A lysine reaches out from among the largely hydrophobic helical residues of the binding site on this target, a putative bacterial transcriptional regulator. The starting design, a 78-residue minibinder, lay against the site with two of its helices. All structures and changes in binding described here were computed rather than measured, so they may be mistaken.

Target sequence: MGFTKMLAHTLEQNKLSKTFKALGHPARIAILQYISNNPDCICNDMVRDIDLAQATISQHLVELKKVDLIIGKHIGKKTCYSINIDKLYEVKQSVGSFFNETQQGAM

Starting binder sequence: SSEEMMRLFITAALLVAQEYRSRLRRNGGNEGVPEVRTARRILEMVLPPLREFARRIGNPELRRSLRRAARIAARALQ

In silico complex, binder last:
Amino acid sequence: MGFTKMLAHTLEQNKLSKTFKALGHPARIAILQYISNNPDCICNDMVRDIDLAQATISQHLVELKKVDLIIGKHIGKKTCYSINIDKLYEVKQSVGSFFNETQQGAM
Amino acid sequence: SSEEMMRLFITAALLVAQEYRSRLRRNGGNEGVPEVRTARRILEMVLPPLREFARRIGNPELRRSLRRAARIAARALQ
């Protein structure tokens, strides 16, 4: 196994870990649920309807966008958000592979 | 941990189910719309793993969560 193949595998595991960390925060789940029910909403919609400060919501949106769980589209001076369902599917594929490799005793 | 990854998979599957229903609703129930078909296809692919993991997992709390998620996913497809 070459260094390039080992390094690519490690980078993919780190990327997946960051995605799982993003999904493991209750406030971020609430934001994802909101965006799913209110497609193309803007940050101010969430500030109005979710009981969290604007700075907190803005930070969570940055984190969700970093891992590609949401898509931000600039329309005028505002960013409209939607769910990246393909990224949610990638999480399923990665967990399935991981689970099959480790299920023989750890669970 | 394996249990933590399974909880995140359950969370992702529930979000897929919710997103499919949202796309279907905002398109007037029209399953022919490409974005609706894409979401439905993905939901259909996550449902069998939910059922498979529920049958094989030893942790009773996770098994219950997987079964619940599978029921939600199945009902969303109806």

That lysine, target Lys92, touched binder Phe9 from helix 1 and binder Val46 and Pro49 from helix 2. Each step below mutated the incumbent, meaning the best binder up to that point.

## Step 1: S22R

S22R, in helix 1, decreased predicted affinity. Binder Ser22 had hydrogen-bonded to the backbone of target Ser36, and the arginine variant could not be placed reliably. A position so near the target's main chain may have little room for a long side chain. The starting design remained the incumbent.

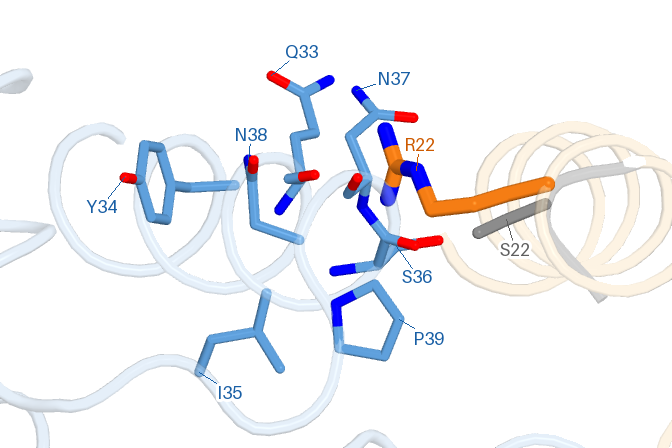
S22R overlaid on the earlier pose, with the old side chain in gray, the new one in orange and target residues, including Ser36, Asn37 and Pro39, in blue. Only one of the repeated predictions is pictured each time, with dashes for its possible hydrogen bonds; the text follows the consensus of the predictions, so the two can differ.

## Step 2: I42Q

Computed binding went down with I42Q, in helix 2. Binder Ile42 had rested against target Ile85 and Tyr89, whereas glutamine gave no dependable model of the complex. A polar amide probably made a poor partner for those hydrophobic surfaces, and isoleucine stayed.

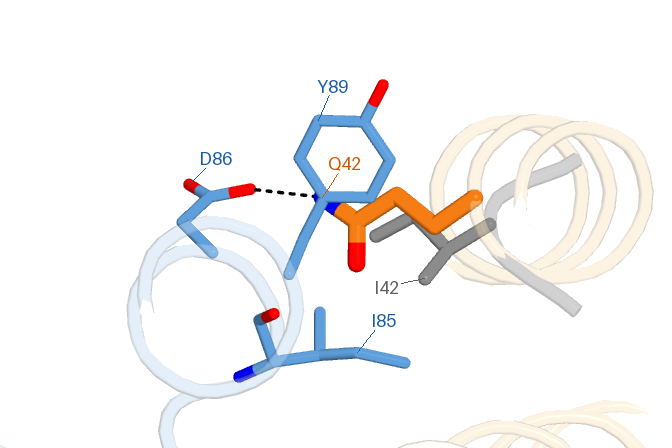
I42Q beside target Ile85, Asp86 and Tyr89.

## Step 3: R23V

The helix 1 mutation R23V decreased predicted affinity and was dropped. Binder Arg23 had leaned on target Ile85, presumably through the hydrocarbon stretch of its side chain. Valine may have been too short to do the same, although its placement was too uncertain to tell.

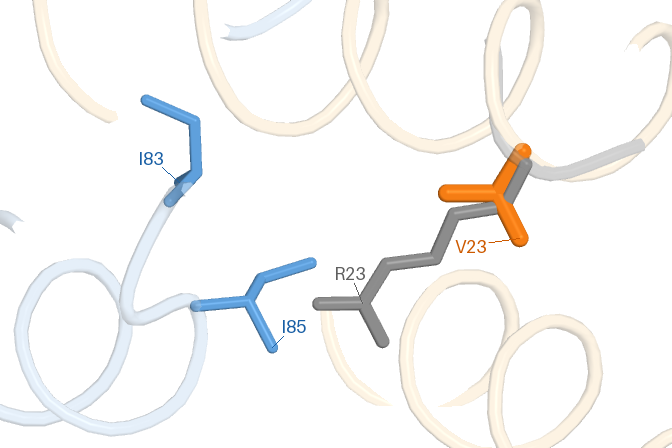
R23V overlaid on the earlier pose, near target Ile83 and Ile85.

## Step 4: E19D

With E19D, in helix 1, computed binding went down. Binder Glu19 had hydrogen-bonded to target Ser36 while lying against Ile83 and Ile85. The variant had no trustworthy pose, but aspartate keeps the charge with one methylene fewer, which suggests that reach mattered. Glutamate was retained.

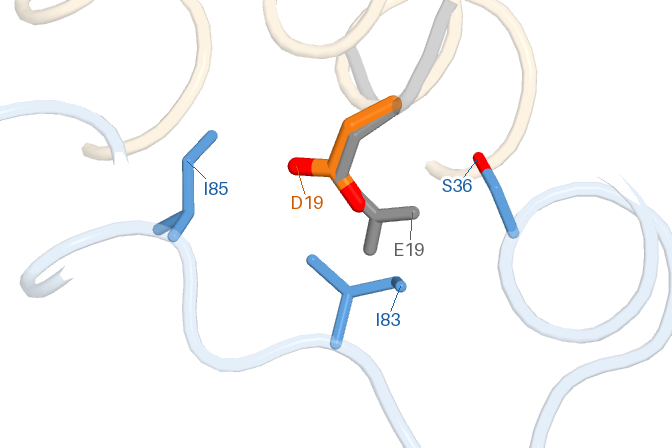
E19D overlaid on the earlier pose, with target Ser36, Ile83 and Ile85.

## Step 5: R56L

Predicted affinity decreased when R56L was made in helix 2. Binder Arg56 had formed a hydrogen bond with target Gln103, which a leucine side chain cannot make. The variant's position on the target was unresolved, so a preference for a long polar residue is only an inference. Arginine stayed.

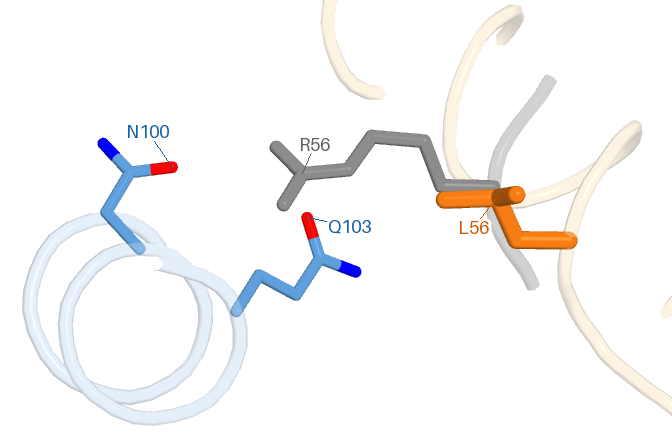
R56L near target Asn100 and Gln103.

## Step 6: P49D

P49D, in helix 2, greatly increased predicted affinity. Binder Pro49 had simply touched target Lys92, while Asp49 kept that contact and added a salt bridge. Elsewhere, binder Met5 met target Phe99, and the backbone of binder Glu19 gained a hydrogen bond to target Ser36. Both the charge pairing and the removal of a proline, which tends to strain a helix, may have contributed. This variant became the incumbent.

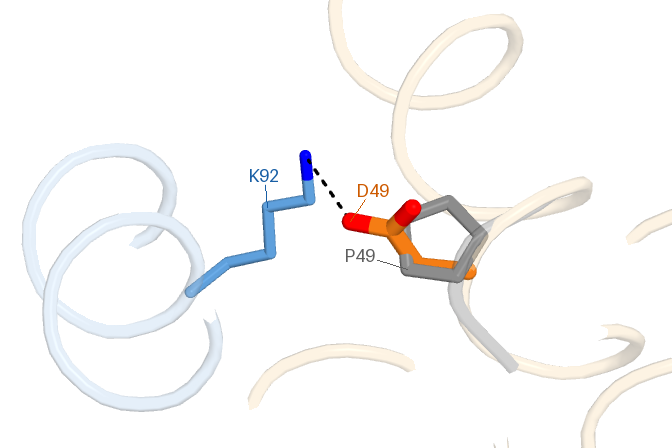
P49D next to target Lys92.

## Step 7: F9W

F9W left computed binding about the same. At this helix 1 position, tryptophan lay against target Lys92 and Val95 just as phenylalanine had. The larger ring found no new partner, while binder Ser2 and Met5 lost touch with target Phe99 and binder Glu19 lost its backbone hydrogen bond to target Ser36. The incumbent kept Phe9.

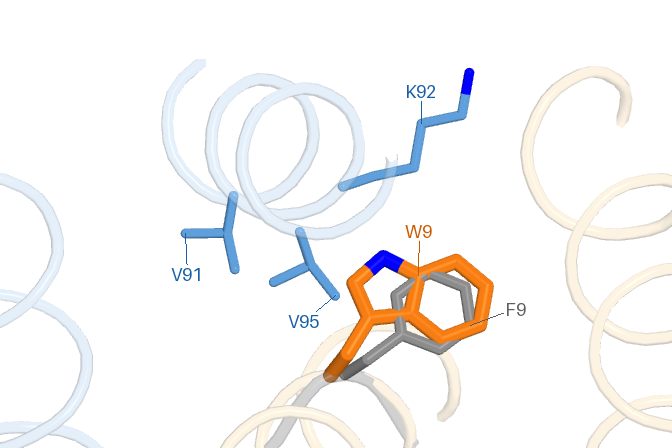
F9W with target Val91, Lys92 and Val95.

## Step 8: D49R and I57L

Together, D49R and I57L sent computed binding sharply down, and neither was kept. Binder Arg49 still touched target Lys92, but two positive charges now sat where the salt bridge had been. In a binder loop, Ile57 had only grazed target Met107, and Leu57 held no lasting contact. Charge repulsion seems the likelier cause, though the mutations were not tested separately.

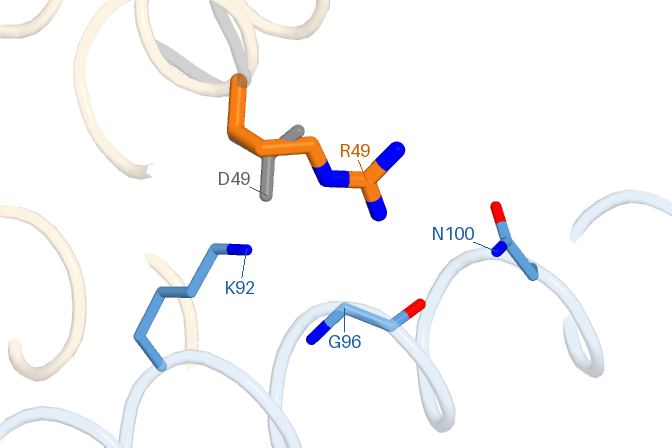
D49R with target Lys92, Gly96 and Asn100.

## Step 9: R23I

A large decrease in predicted affinity followed R23I. Binder Arg23 had contacted target Ile85, and the isoleucine variant, like the valine one, could not be modelled with confidence. Both replacements are shorter, uncharged and branched near the backbone, so length, charge or helix preference could explain the results. Arg23 remained.

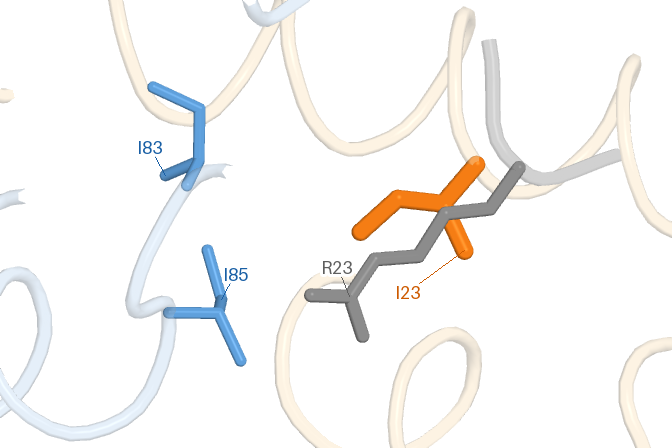
R23I beside target Ile83 and Ile85.

## Step 10: L8A

Computed binding went up with L8A, in helix 1. Alanine still touched target Phe20 and Leu23, as leucine had, and new contacts appeared from binder Thr11 to target Leu23, binder Ala12 to target Val91, and binder Phe53 to target Val95. The smaller side chain may have let the binder settle closer. Ala8 was carried forward alongside Asp49.

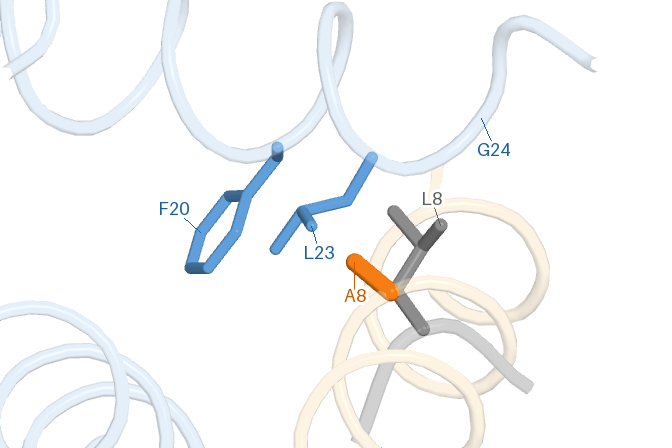
L8A with target Phe20, Leu23 and Gly24.

## Step 11: Q18R and F53L

The pair Q18R and F53L decreased predicted affinity. In helix 1, binder Gln18 had hydrogen-bonded to target Ser36 and the backbone of Gln33; arginine touched both residues but made neither bond. In helix 2, Leu53 kept the phenylalanine's contact with target Phe99 but not with Val95. Binder Arg56 also came to rest on target Gln103, and binder Ile57 left target Met107. The loss could not be assigned to either mutation, and both were dropped.

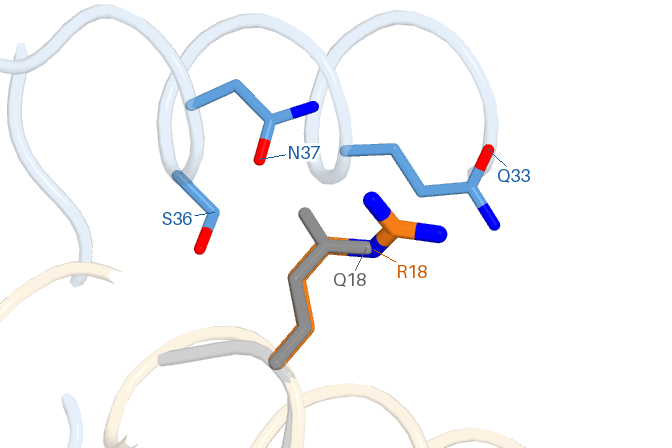
Q18R near target Gln33, Ser36 and Asn37.

## Step 12: T38R and M45E

Predicted affinity increased with T38R and M45E, both in helix 2. Binder Thr38 had lacked a stable partner, whereas Arg38 formed a salt bridge with target Asp86. Binder Glu45 preserved the methionine's contact with target Tyr89, added a hydrogen bond to it and made a salt bridge with target Lys92. Each new charge met an opposite one, which plausibly explains the gain, although their separate shares are unknown. Both joined the incumbent.

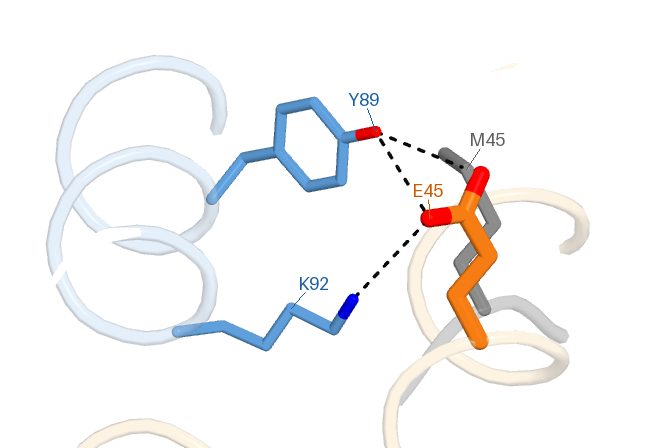
M45E with target Tyr89 and Lys92.

## Step 13: E19K

E19K drove computed binding far down and was discarded. Binder Glu19 had spanned target Ser36, Ile83 and Ile85, and no reliable arrangement emerged with lysine. Lysine has length but its charged tip cannot accept a hydrogen bond. Taken with E19D, this suggests that the position depended on both the reach and the carboxylate of glutamate.

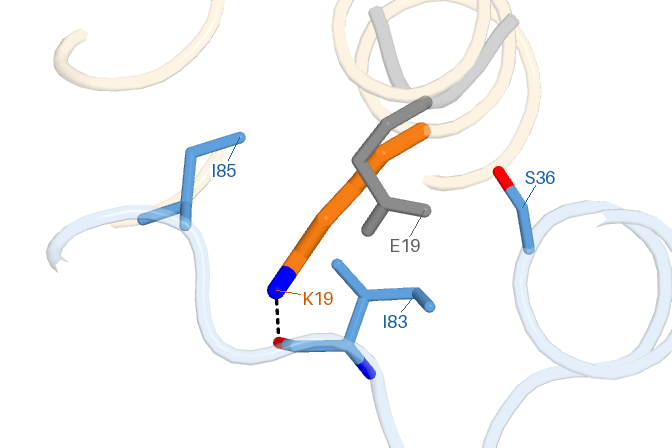
E19K with target Ser36, Ile83 and Ile85.

## Step 14: Q18T

Predicted affinity hardly moved with Q18T. Binder Gln18 had lain against target Gln33 and Ser36 and hydrogen-bonded to both, while threonine only brushed Ser36 and Asn37. Those bonds apparently brought little net benefit, perhaps because water can satisfy the same groups. Their loss alone is therefore an unlikely explanation for step 11. The incumbent kept Gln18.

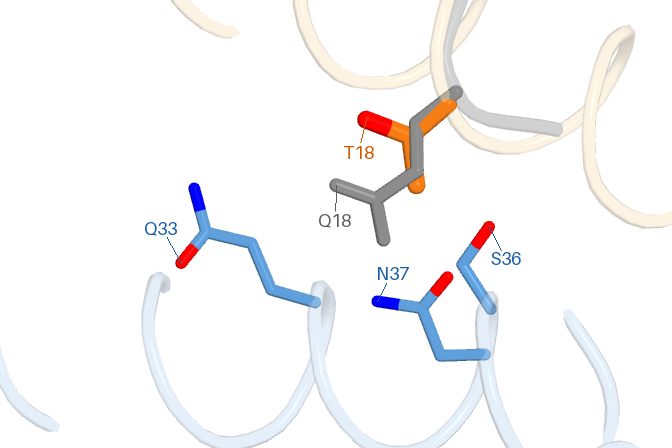
Q18T beside target Gln33, Ser36 and Asn37.

## Step 15: I42R

With I42R, predicted affinity decreased steeply. Binder Arg42 made a salt bridge with target Asp86 and still touched Tyr89, which binder Val46 now reached too. However, the isoleucine's contact with target Ile85 vanished, as did the salt bridge from binder Glu45 to target Lys92. Asp86 already had a partner in binder Arg38, so another may have added little. As with I42Q, a hydrophobic residue seemed better suited, and Ile42 stayed.

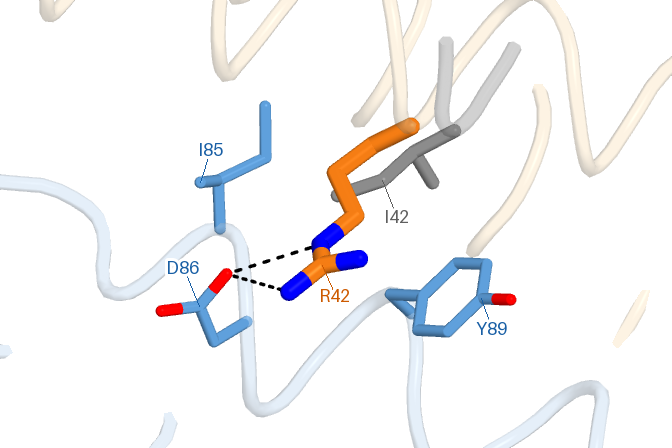
I42R with target Ile85, Asp86 and Tyr89.

## Step 16: M5V

M5V, early in helix 1, made no appreciable difference to computed binding. Valine met the same target residues as methionine: Phe20, Val95 and Phe98. This hydrophobic patch appeared to accept either shape, and the incumbent retained Met5.

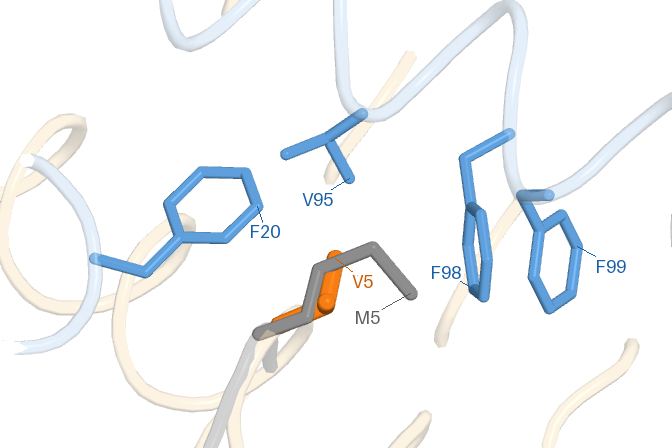
M5V among target Phe20, Val95, Phe98 and Phe99.

## Step 17: R26K

Computed binding held roughly steady after R26K, in helix 1. Binder Arg26 had rested on target Pro39, and lysine exchanged that contact for a salt bridge with target Asp40. The two interactions may have been of similar worth, since pairing charges also costs them some hydration. The mutation was not carried forward.

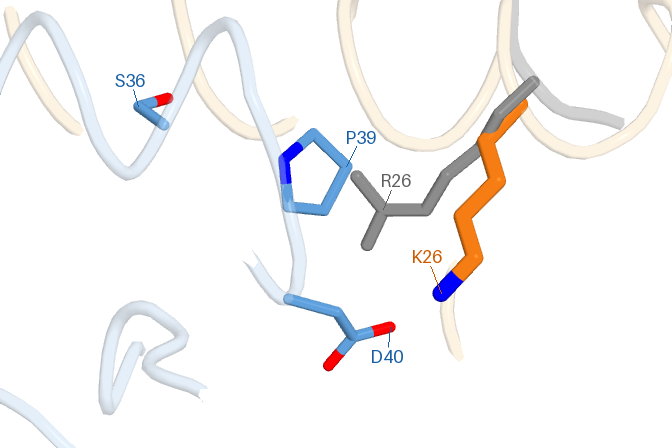
R26K near target Ser36, Pro39 and Asp40.

## Step 18: T11W and D49Q

Combining T11W and D49Q left predicted affinity essentially unchanged. In helix 1, binder Thr11 had touched target Leu23 and Ile29 and hydrogen-bonded to the Leu23 backbone; tryptophan kept only the Ile29 contact. Binder Gln49 gave up the salt bridge with target Lys92 but lay against that residue and hydrogen-bonded to its backbone. A neutral polar side chain may thus suffice at position 49, unless the two mutations offset each other. Neither was adopted.

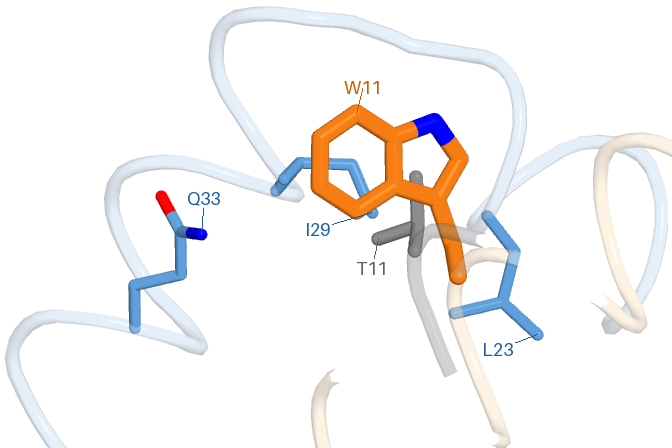
T11W with target Leu23, Ile29 and Gln33.

## Step 19: F53V

After F53V, computed binding was much as before. Valine touched target Phe99 as binder Phe53 had, and binder Met6 picked up a contact with target Val95. An aromatic ring seemed unnecessary at this helix 2 position, but the incumbent stood.

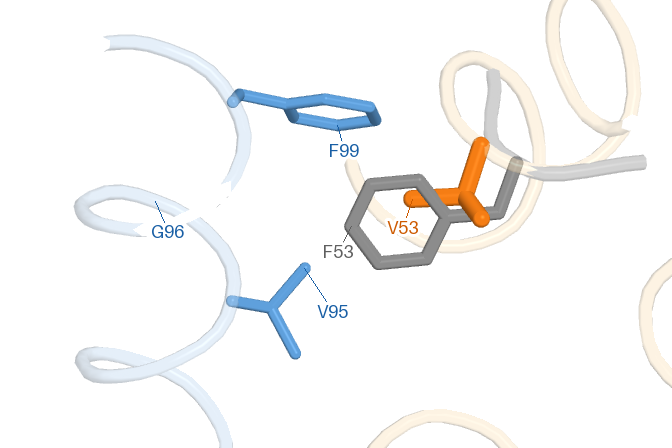
F53V beside target Val95, Gly96 and Phe99.

## The final design and the target's preferences

The best design overall was the incumbent from step 12, which carried L8A, T38R, M45E and P49D. Its predicted affinity was far above that of the start, and its interface was modelled with confidence.

Final binder sequence: SSEEMMRAFITAALLVAQEYRSRLRRNGGNEGVPEVRRARRILEEVLPDLREFARRIGNPELRRSLRRAARIAARALQ

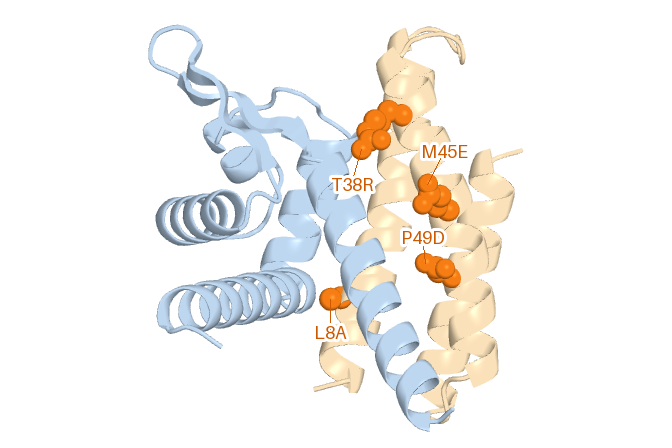
The final complex, with the target in pale blue, the binder in pale orange and the side chains that differ from the start as orange spheres.

The predictions favored a largely hydrophobic face on binder helix 1. Met5, Met6, Ala8, Phe9, Ala12, Leu15 and Val16 covered a target surface that included Phe20, Leu23, Leu32, Leu88, Val95 and Phe99. Alanine did better than leucine at binder position 8, while a larger ring at 9 brought nothing. Further along, the favored binder residues were glutamate at 19 and a small hydrogen-bonding serine at 22, both facing target Ser36, and a long arginine at 23 over target Ile85.

On binder helix 2, the predictions favored hydrophobic Ile42 against target Ile85 and Tyr89, flanked by charges complementary to the target. Binder Arg38 faced target Asp86, and binder Glu45 and Asp49 faced target Lys92. Arg38 and Glu45 were assessed only as a pair, and glutamine may also serve at 49. Arginine was preferred to leucine at 56, although its target partner shifted from Gln103 to Phe99 over the series. Across both helices, binder positions 5, 18, 26 and 53 each tolerated a smaller residue.

The predictions argued against proline at binder position 49, and probably against a positive charge there beside target Lys92. They also disfavored polar or charged replacements at 42, a shortened or charge-reversed side chain at 19, bulky arginine at 22, and valine or isoleucine at 23.